Scientist: The target is an anti-sigma factor antagonist from Alphaproteobacteria, possibly a single domain of it, and the binder is an 80-residue minibinder.

Target: MQIGESNHGTILIVTVAGRLDSTTSPEFEKHILGRIEAGQTDILVDFAALDFISSAGLRVMLMAAKRVKAAKGRMALCGLNDNIAKVFEISGFLSIFTVYPDQQAALAATA

Starting binder: SDEEEIILLKLMIKLVKAFIDSDPEEFRRVARKLLRRLAKALSERPSDFFEFIRQLAEDILEQYEEEEEEEEAAKKEKNQ

This is the structural model for those sequences.
Amino acid sequence: MQIGESNHGTILIVTVAGRLDSTTSPEFEKHILGRIEAGQTDILVDFAALDFISSAGLRVMLMAAKRVKAAKGRMALCGLNDNIAKVFEISGFLSIFTVYPDQQAALAATA
Amino acid sequence: SDEEEIILLKLMIKLVKAFIDSDPEEFRRVARKLLRRLAKALSERPSDFFEFIRQLAEDILEQYEEEEEEEEAAKKEKNQ
């Protein structure tokens, strides 16, 4: 699993590549919750290179969403492939995230 | 089976929203309903989908309890 990040104005863009499972989720959790605690609460998570997400990965996404809401920020997702999108759908998690096709669409909508 | 999956999806949506909104009464009400329905469904036949949802719901419940403990500890420290 690889985490990258960049900024577009006030938006923190976090990219995740590979797998979010019980082995890799602690690193992602530390990264994203640490950024939120530091005040970066306008977040786009780009899953275009994500191949797999487990319940452990979904739990981290839920925690991040809760923390962003408590900080009165915004969290959106983009780049979900069909398999990842299905996991978010069947778990009910699509109900709590705004999802865009890619970064370009997400950044245009939030400009 | 499709009916039960729809019911479980609606309960999962309520659960995750109650978690994010920090609504303890709604969260506990929905969690109890969801876990009871999952236990009943799994007792009737095995299902990888229902097992995934059960595991996810239990992980969310455990996380919720940890959040409550942290909030209570923070209140005690603040009141000292």
């Amino acid at each position: 699993m690889q985490i990258g990040e960049s900024n577009h104005g006030t938006i923190l863009i976090v990219t995740v590549a590979g797998r979010l499972d019980s082995t890799t989720s602690p690193e992602f959790e530390k990264h994203i919750l640490g950024r939120i605690e530091a005040g970066q609460t306008d977040i786009l998570v780009d899953f275009a290179a994500l191949d797999f997400i487990s319940s452990a990965g979904l739990r981290v996404m839920l925690m991040a969403a809760k923390r962003v809401k408590a900080a009165k920020g915004r969290m959106a997702l983009c780049g979900l492939n069909d398999n990842i999108a299905k996991v978010f759908e069947i778990s009910g998690f699509l109900s709590i995230f705004t999802v865009y096709p890619d970064q370009q669409a997400a950044l245009a909508a939030t400009a | 089976s499709d009916e039960e999956e729809i019911i479980l999806l609606k309960l999962m949506i309520k659960l995750v929203k109650a978690f994010i909104d920090s609504d303890p009464e709604e969260f506990r009400r929905v969690a109890r309903k969801l876990l009871r329905r999952l236990a009943k469904a799994l007792s009737e036949r095995p299902s990888d989908f229902f097992e995934f949802i059960r595991q996810l719901a239990e992980d969310i419940l455990e996380q919720y309890e940890e959040e409550e403990e942290e909030e209570e500890a923070a209140k005690k420290e603040k009141n000292q």

What is the site like?

Colleague: It is mostly helical, with hydrophobic Leu58, Leu62, Met63, Ile90, Phe93 and Ile96 alongside basic Arg59, Lys66, Arg67 and Lys69. The binder meets it with helices 1 and 3. All structures and binding changes here are computed, and none is confirmed by measurement.

Scientist: The starting binder is our working design. Is predicted binding preserved with phenylalanine 52 to tryptophan and isoleucine 53 to asparagine?

Colleague: No, it's greatly reduced. In helix 3, Phe52 originally packs against target Ser55 and Leu58, while Ile53 grazes target Ile90 and Ser91. Added bulk or polarity may be responsible, but the variant has no reliable pose to inspect.

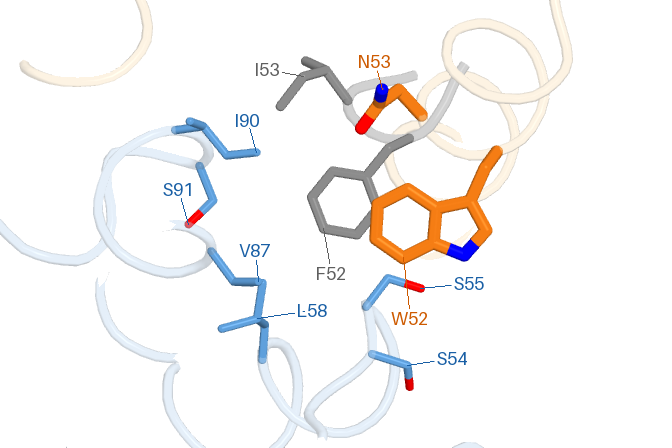
Phenylalanine 52 to tryptophan and isoleucine 53 to asparagine, overlaid on the earlier pose near target Ser55, Leu58 and Ile90, with old side chains gray, new ones orange and target residues blue. Each close-up shows one of several predicted models, with close polar atoms joined by dashes; the description keeps to bonds found in a majority of the models.

Scientist: Does isoleucine 13 to leucine with glutamate 67 to tryptophan gain or lose affinity?

Colleague: It loses much of its predicted affinity. In helix 1, Leu13 keeps target Gly92 but lets go of Ser95. In helix 3, Trp67 merely rests on target Lys66, where glutamate touched Met63 and formed salt bridges with Lys66 and Arg67. Either change could be costly.

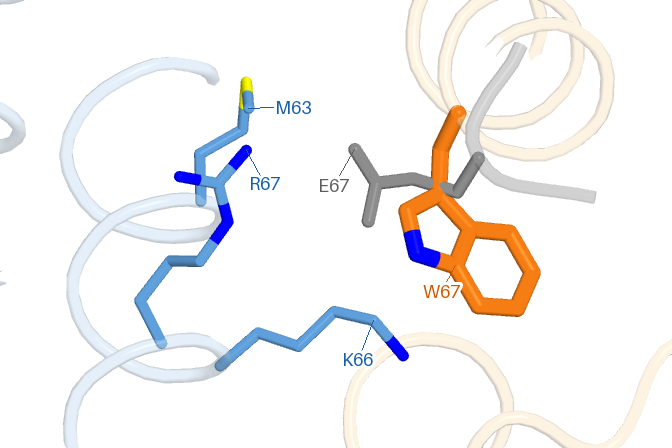
Glutamate 67 to tryptophan, with target Met63, Lys66 and Arg67.

Scientist: Is isoleucine 20 to leucine with phenylalanine 52 to histidine likely to hurt?

Colleague: Yes, it's predicted to hurt badly. Helix 1's Leu20 keeps target Lys66 and adds Ala65, but loses Leu62, Lys69 and Ile96. His52 leaves target Ser55 and Leu58 for Ile90 and a hydrogen bond to Ser91, perhaps a poor exchange for hydrophobic packing.

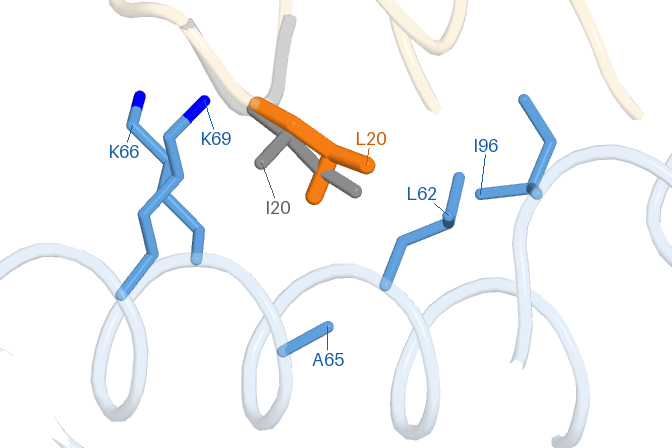
Isoleucine 20 to leucine, with target Leu62, Ala65, Lys66, Lys69 and Ile96.

Scientist: Imagine the working design with isoleucine 13 to leucine and glutamate 67 to aspartate. How does affinity compare?

Colleague: It's predicted to be much lower. The shorter Asp67 pairs only with target Lys66, and Leu13 again misses target Ser95. Leucine's different branching may fit poorly there, though it never appears alone.

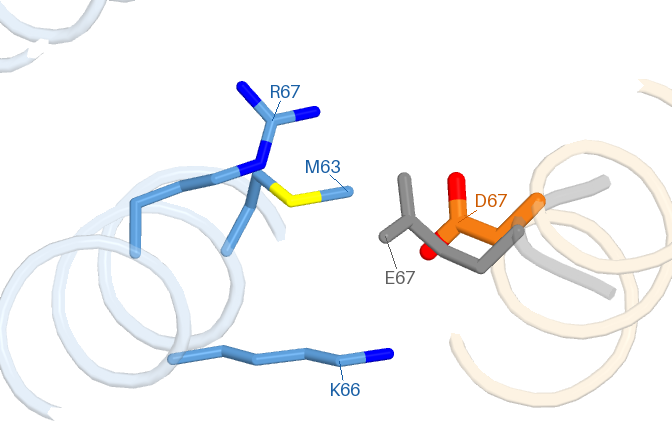
Glutamate 67 to aspartate, with target Met63, Lys66 and Arg67.

Scientist: Is binding preserved with lysine 17 to asparagine and leucine 56 to methionine?

Colleague: No, modelled binding falls sharply. Position 17, in helix 1, only skims the target either way. Helix 3's Leu56 nestles among target Ser55, Leu58, Ser91 and Phe93; methionine loses Ser91, and binder Phe52 shifts from Ser55 to Ser91. Branched leucine may fill that space better.

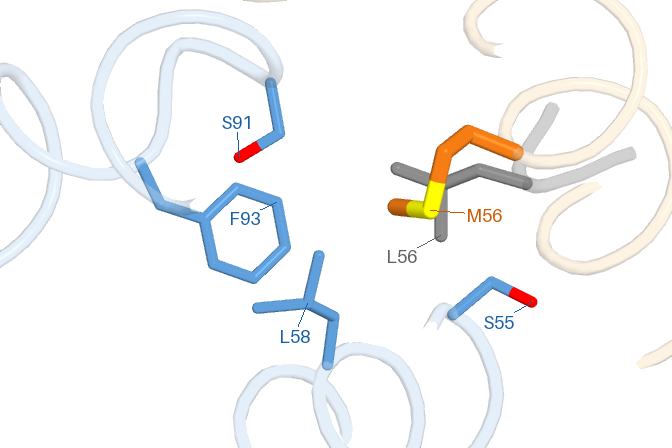
Leucine 56 to methionine, with target Ser55, Leu58, Ser91 and Phe93.

Scientist: Does lysine 17 to arginine with isoleucine 60 to valine gain or lose?

Colleague: It loses predicted affinity. Arg17 gains a hydrogen bond to the target's Ser95 backbone and packs on Ile96. But in helix 3, the smaller Val60 keeps target Leu62 without reaching Phe93. Binder Val16 also loses Phe93, and binder Ile20 loses Lys66 and Ile96, suggesting looser packing overall.

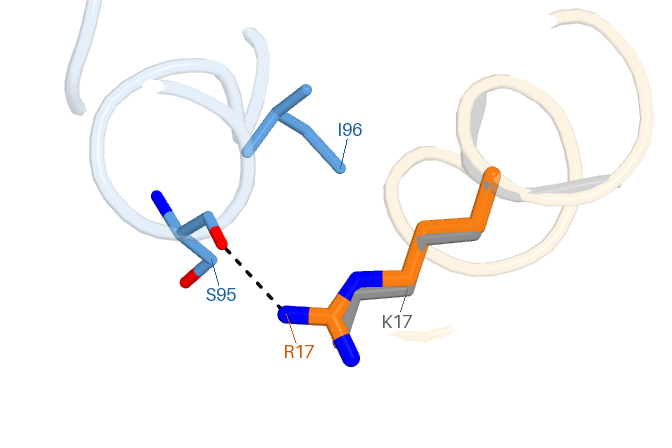
Lysine 17 to arginine, with target Ser95 and Ile96.

Scientist: Would aspartate 59 to asparagine with isoleucine 60 to lysine hurt?

Colleague: Yes, severely, by prediction, and no dependable pose emerges. Helix 3's Asp59 originally hydrogen-bonds to target Ser55, and Ile60 covers target Leu62 and Phe93. Burying a charge against those hydrophobic residues is a plausible cause.

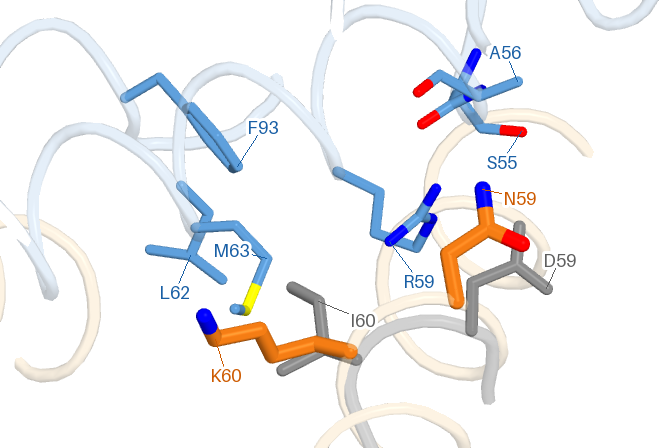
Aspartate 59 to asparagine and isoleucine 60 to lysine, overlaid on the earlier pose near target Ser55, Leu62 and Phe93.

Scientist: Suppose we take glutamine 55 to arginine and glutamate 67 to glutamine. How does that compare?

Colleague: Expected affinity is lower. Binder position 55, in helix 3, still only brushes target Ser55. Gln67 hydrogen-bonds to target Lys66 but cannot form salt bridges. Both substitutions make the binder more positive, which may not suit this basic site.

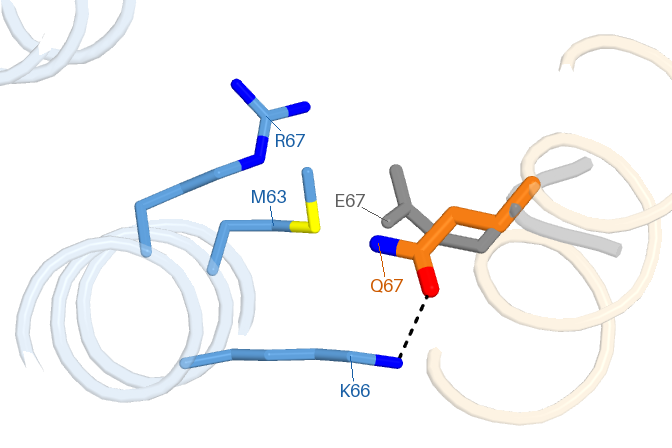
Glutamate 67 to glutamine, with target Met63, Lys66 and Arg67.

Scientist: Is binding preserved with leucine 9 to threonine and isoleucine 60 to valine?

Colleague: Yes, essentially preserved in the prediction, so the working design stays. Helix 1's Leu9 hardly meets the target, whereas Thr9 hydrogen-bonds to the target's Ile90 backbone. That may offset Val60 again losing target Phe93, or valine may simply cost little.

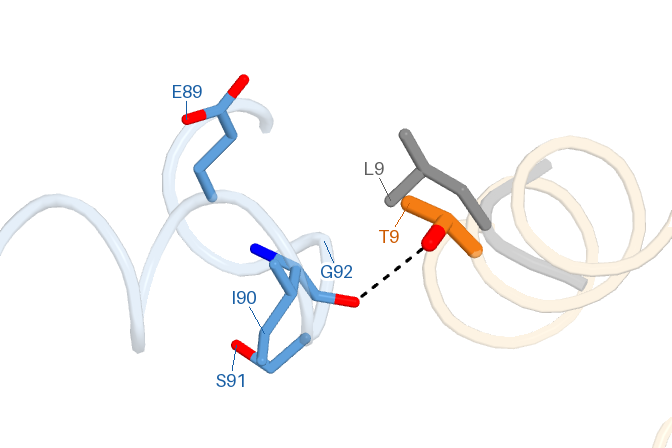
Leucine 9 to threonine, with target Glu89, Ile90, Ser91 and Gly92.

Scientist: Does glutamine 55 to threonine with leucine 56 to methionine gain or lose?

Colleague: It loses heavily in predicted affinity, and its pose is too uncertain to read. Binder Gln55 is peripheral, so suspicion falls again on replacing the well-packed Leu56, although threonine's lower helix propensity could contribute.

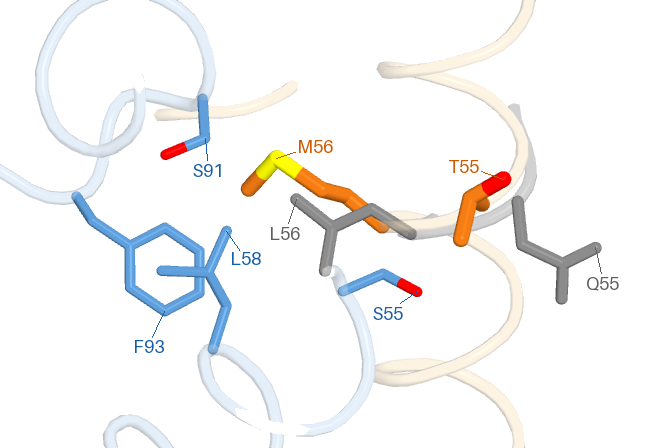
Leucine 56 to methionine and glutamine 55 to threonine, overlaid on the earlier pose near target Ser55, Leu58, Ser91 and Phe93.

Scientist: Are phenylalanine 19 to tyrosine and phenylalanine 52 to tyrosine likely to hurt?

Colleague: Yes, the predicted damage is large. Helix 1's Tyr19 keeps target Leu62 and Lys66 but loses Met63. Tyr52 gives up phenylalanine's packing and only grazes target Leu58 and Val87, perhaps because its hydroxyl fits poorly there.

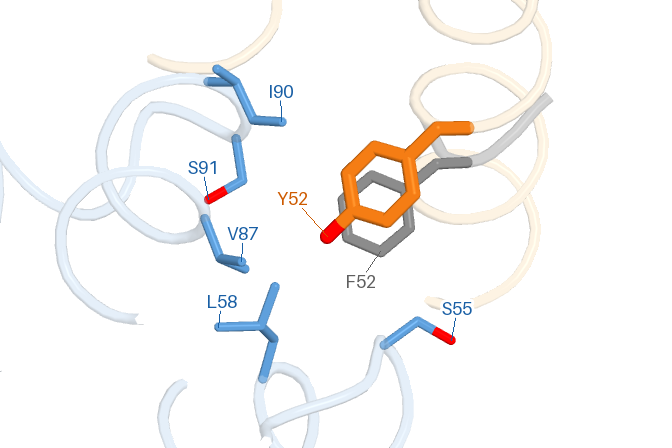
Phenylalanine 52 to tyrosine, with target Ser55, Leu58, Val87, Ile90 and Ser91.

Scientist: Picture isoleucine 20 to histidine with glutamate 67 to alanine. Where does affinity land?

Colleague: Roughly unchanged by prediction, so neither is kept. His20 trades target Leu62 and Lys66 for Ala65, retaining Lys69 and Ile96. Ala67 has no lasting contact. Binder Leu9 and Lys17 pick up packing on target Ile90 and Ser95, respectively, but the salt bridges at 67 look dispensable here.

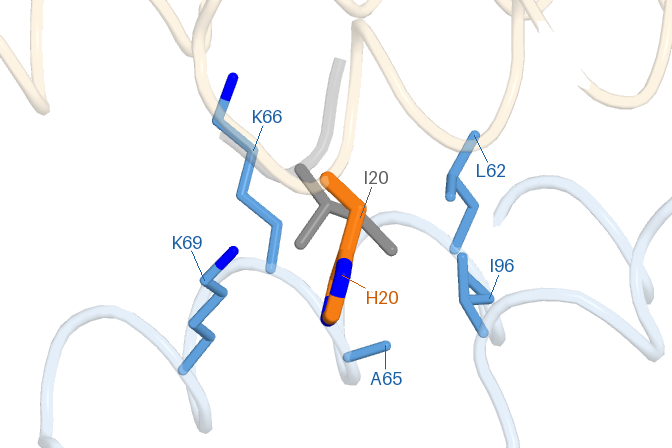
Isoleucine 20 to histidine, with target Leu62, Ala65, Lys66, Lys69 and Ile96.

Scientist: Is binding preserved with isoleucine 20 to leucine and glutamate 67 to aspartate?

Colleague: Preserved and improved, the prediction says, and this becomes the working design. Leu20 swaps target Lys69 for Ala65 while holding Leu62, Lys66 and Ile96. Asp67 loses target Met63 but pairs with Lys66 and Arg67. Hydrophobic packing and charge pairing thus coexist. Each substitution appeared in a poorer variant, which suggests their partners there, His52 and Leu13, were the trouble.

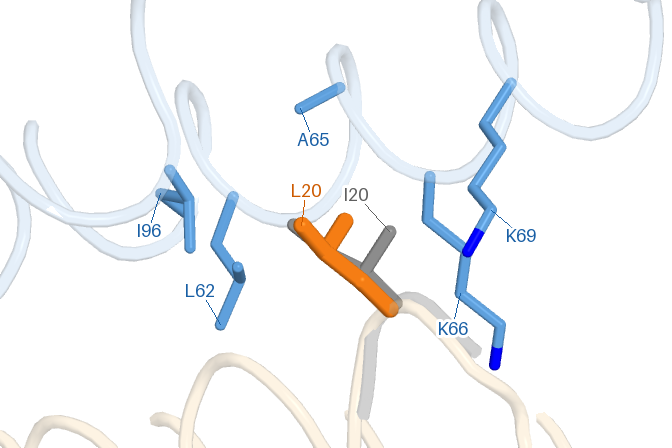
Isoleucine 20 to leucine, with target Leu62, Ala65, Lys66, Lys69 and Ile96.

Scientist: From there, does phenylalanine 49 to arginine with glutamine 55 to asparagine gain or lose?

Colleague: It loses predicted affinity. Helix 3's Arg49 still lies against target Ile90, probably a poorer match than an aromatic ring, and Asn55 remains marginal. Binder Leu20 and Ile60 also lose target Ile96 and Phe93, respectively.

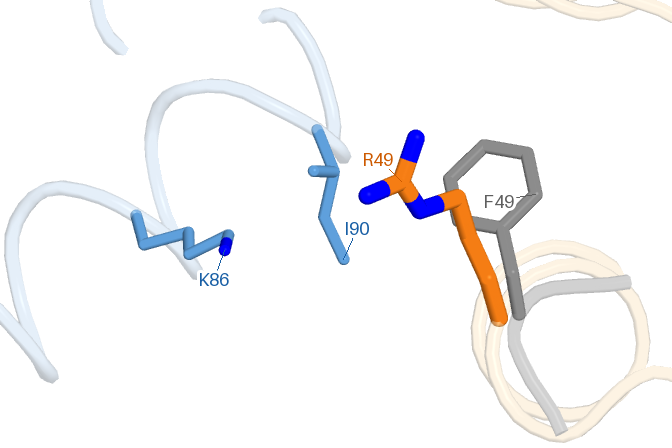
Phenylalanine 49 to arginine, with target Lys86 and Ile90.

Scientist: Would phenylalanine 19 to tyrosine with glutamine 63 to alanine hurt?

Colleague: No, it's predicted to help, and both join the working design. Tyr19 adds target Met63 to its contacts with Leu62 and Lys66. Helix 3's Ala63 loses glutamine's hydrogen bond to target Arg59 but still packs on Arg59 and Met63. That arginine now bonds to the binder's Asp59 backbone and forms a salt bridge with binder Glu66, perhaps because alanine leaves room. The credit can't be divided.

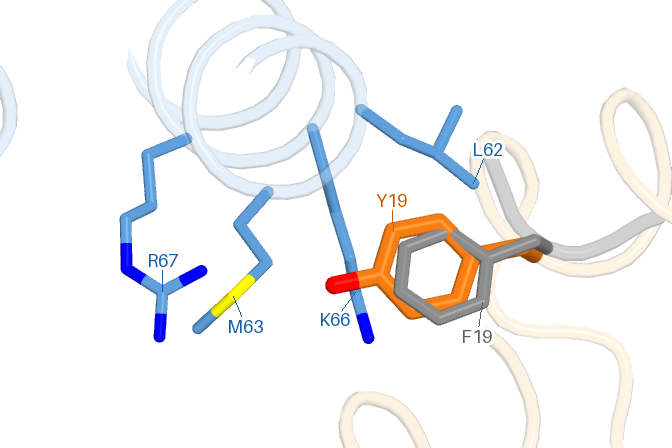
Phenylalanine 19 to tyrosine, with target Leu62, Met63, Lys66 and Arg67.

Scientist: Imagine that design with leucine 8 to alanine and aspartate 59 to histidine. How does it compare?

Colleague: Predicted affinity is comparable, so we stay put. Position 8, in helix 1, has no stable contact either way. His59 replaces the hydrogen bond to target Ser55 with packing on Ser55 and Ala56, and keeps its contacts with Arg59, apparently an even trade.

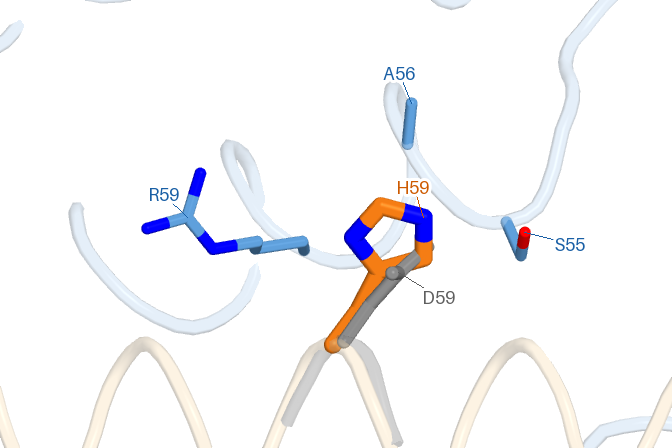
Aspartate 59 to histidine, with target Ser55, Ala56 and Arg59.

Scientist: Is binding preserved with isoleucine 13 to valine and phenylalanine 52 to methionine?

Colleague: No, it's greatly reduced in the model. The shorter Val13 loses target Ser95. Phe52 by now packs on target Ser55 and Ile90, and methionine keeps only Ile90. Binder Leu56 and Ile60 both lose target Phe93, so the disruption seems to spread.

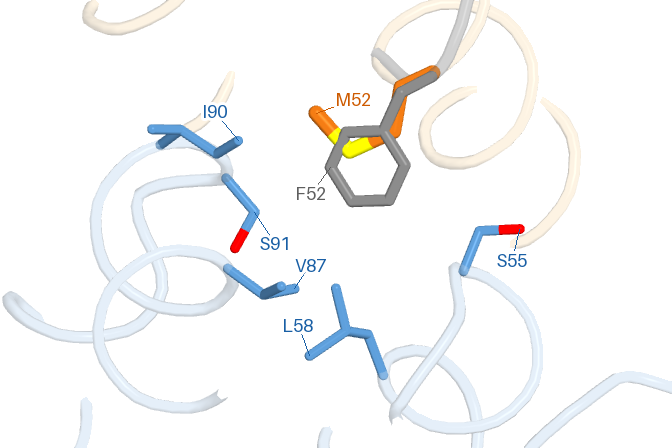
Phenylalanine 52 to methionine, with target Ser55, Leu58, Val87, Ile90 and Ser91.

Scientist: Does lysine 17 to arginine with aspartate 59 to histidine gain or lose?

Colleague: Neither; predicted affinity is about the same, and they aren't kept. Arg17 again bonds to the target's Ser95 backbone. His59 packs on target Ser55, Ala56 and Arg59 without aspartate's hydrogen bonds. Packing lost at binder Ile13, Leu20 and Ile60 may cancel any benefit.

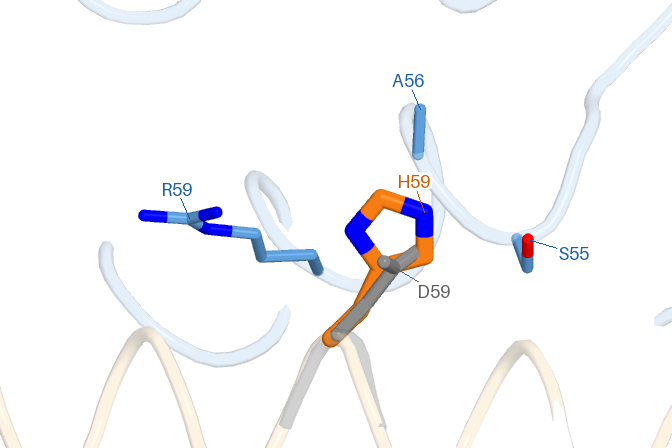
Aspartate 59 to histidine, with target Ser55, Ala56 and Arg59.

Scientist: Which design is best overall?

Colleague: The one carrying Tyr19, Leu20, Ala63 and Asp67. It has a confidently modelled interface and is predicted to bind better than the start.

Final binder: SDEEEIILLKLMIKLVKAYLDSDPEEFRRVARKLLRRLAKALSERPSDFFEFIRQLAEDILEAYEEDEEEEEAAKKEKNQ

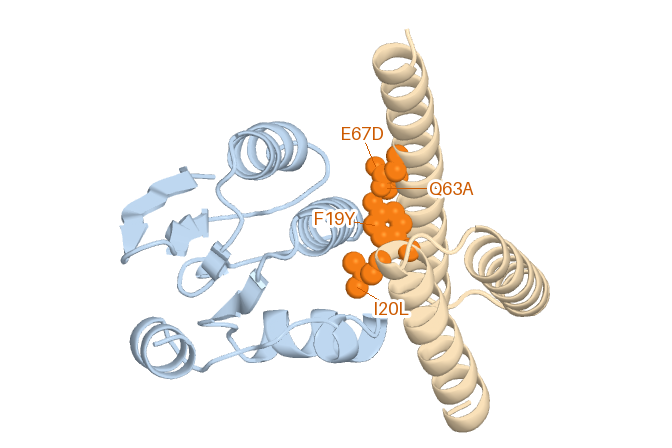
The final complex, with the target pale blue, the binder pale orange and side chains that differ from the start as orange spheres.

Scientist: So what does this target want from a binder?

Colleague: The predictions favor a closely fitted hydrophobic center: binder Ile13 against target Gly92 and Ser95, Phe49 and Phe52 on target Ile90, and Val16, Leu56 and Ile60 around target Phe93. Beside it, they favor Tyr19 and Leu20 over target Leu62 and Lys66, and a small Ala63 by target Arg59. Acidic binder residues at 21, 66, 67 and 70 complement the target's basic edge, though the charge at 67 isn't indispensable. Binder positions 8, 9, 17 and 59 allow some variation.

Because substitutions come in pairs, individual blame is inferred. Still, the predictions argue against positive charge at binder positions 49 and 60, and against replacing Ile13, Phe52 or Leu56, even with similar side chains.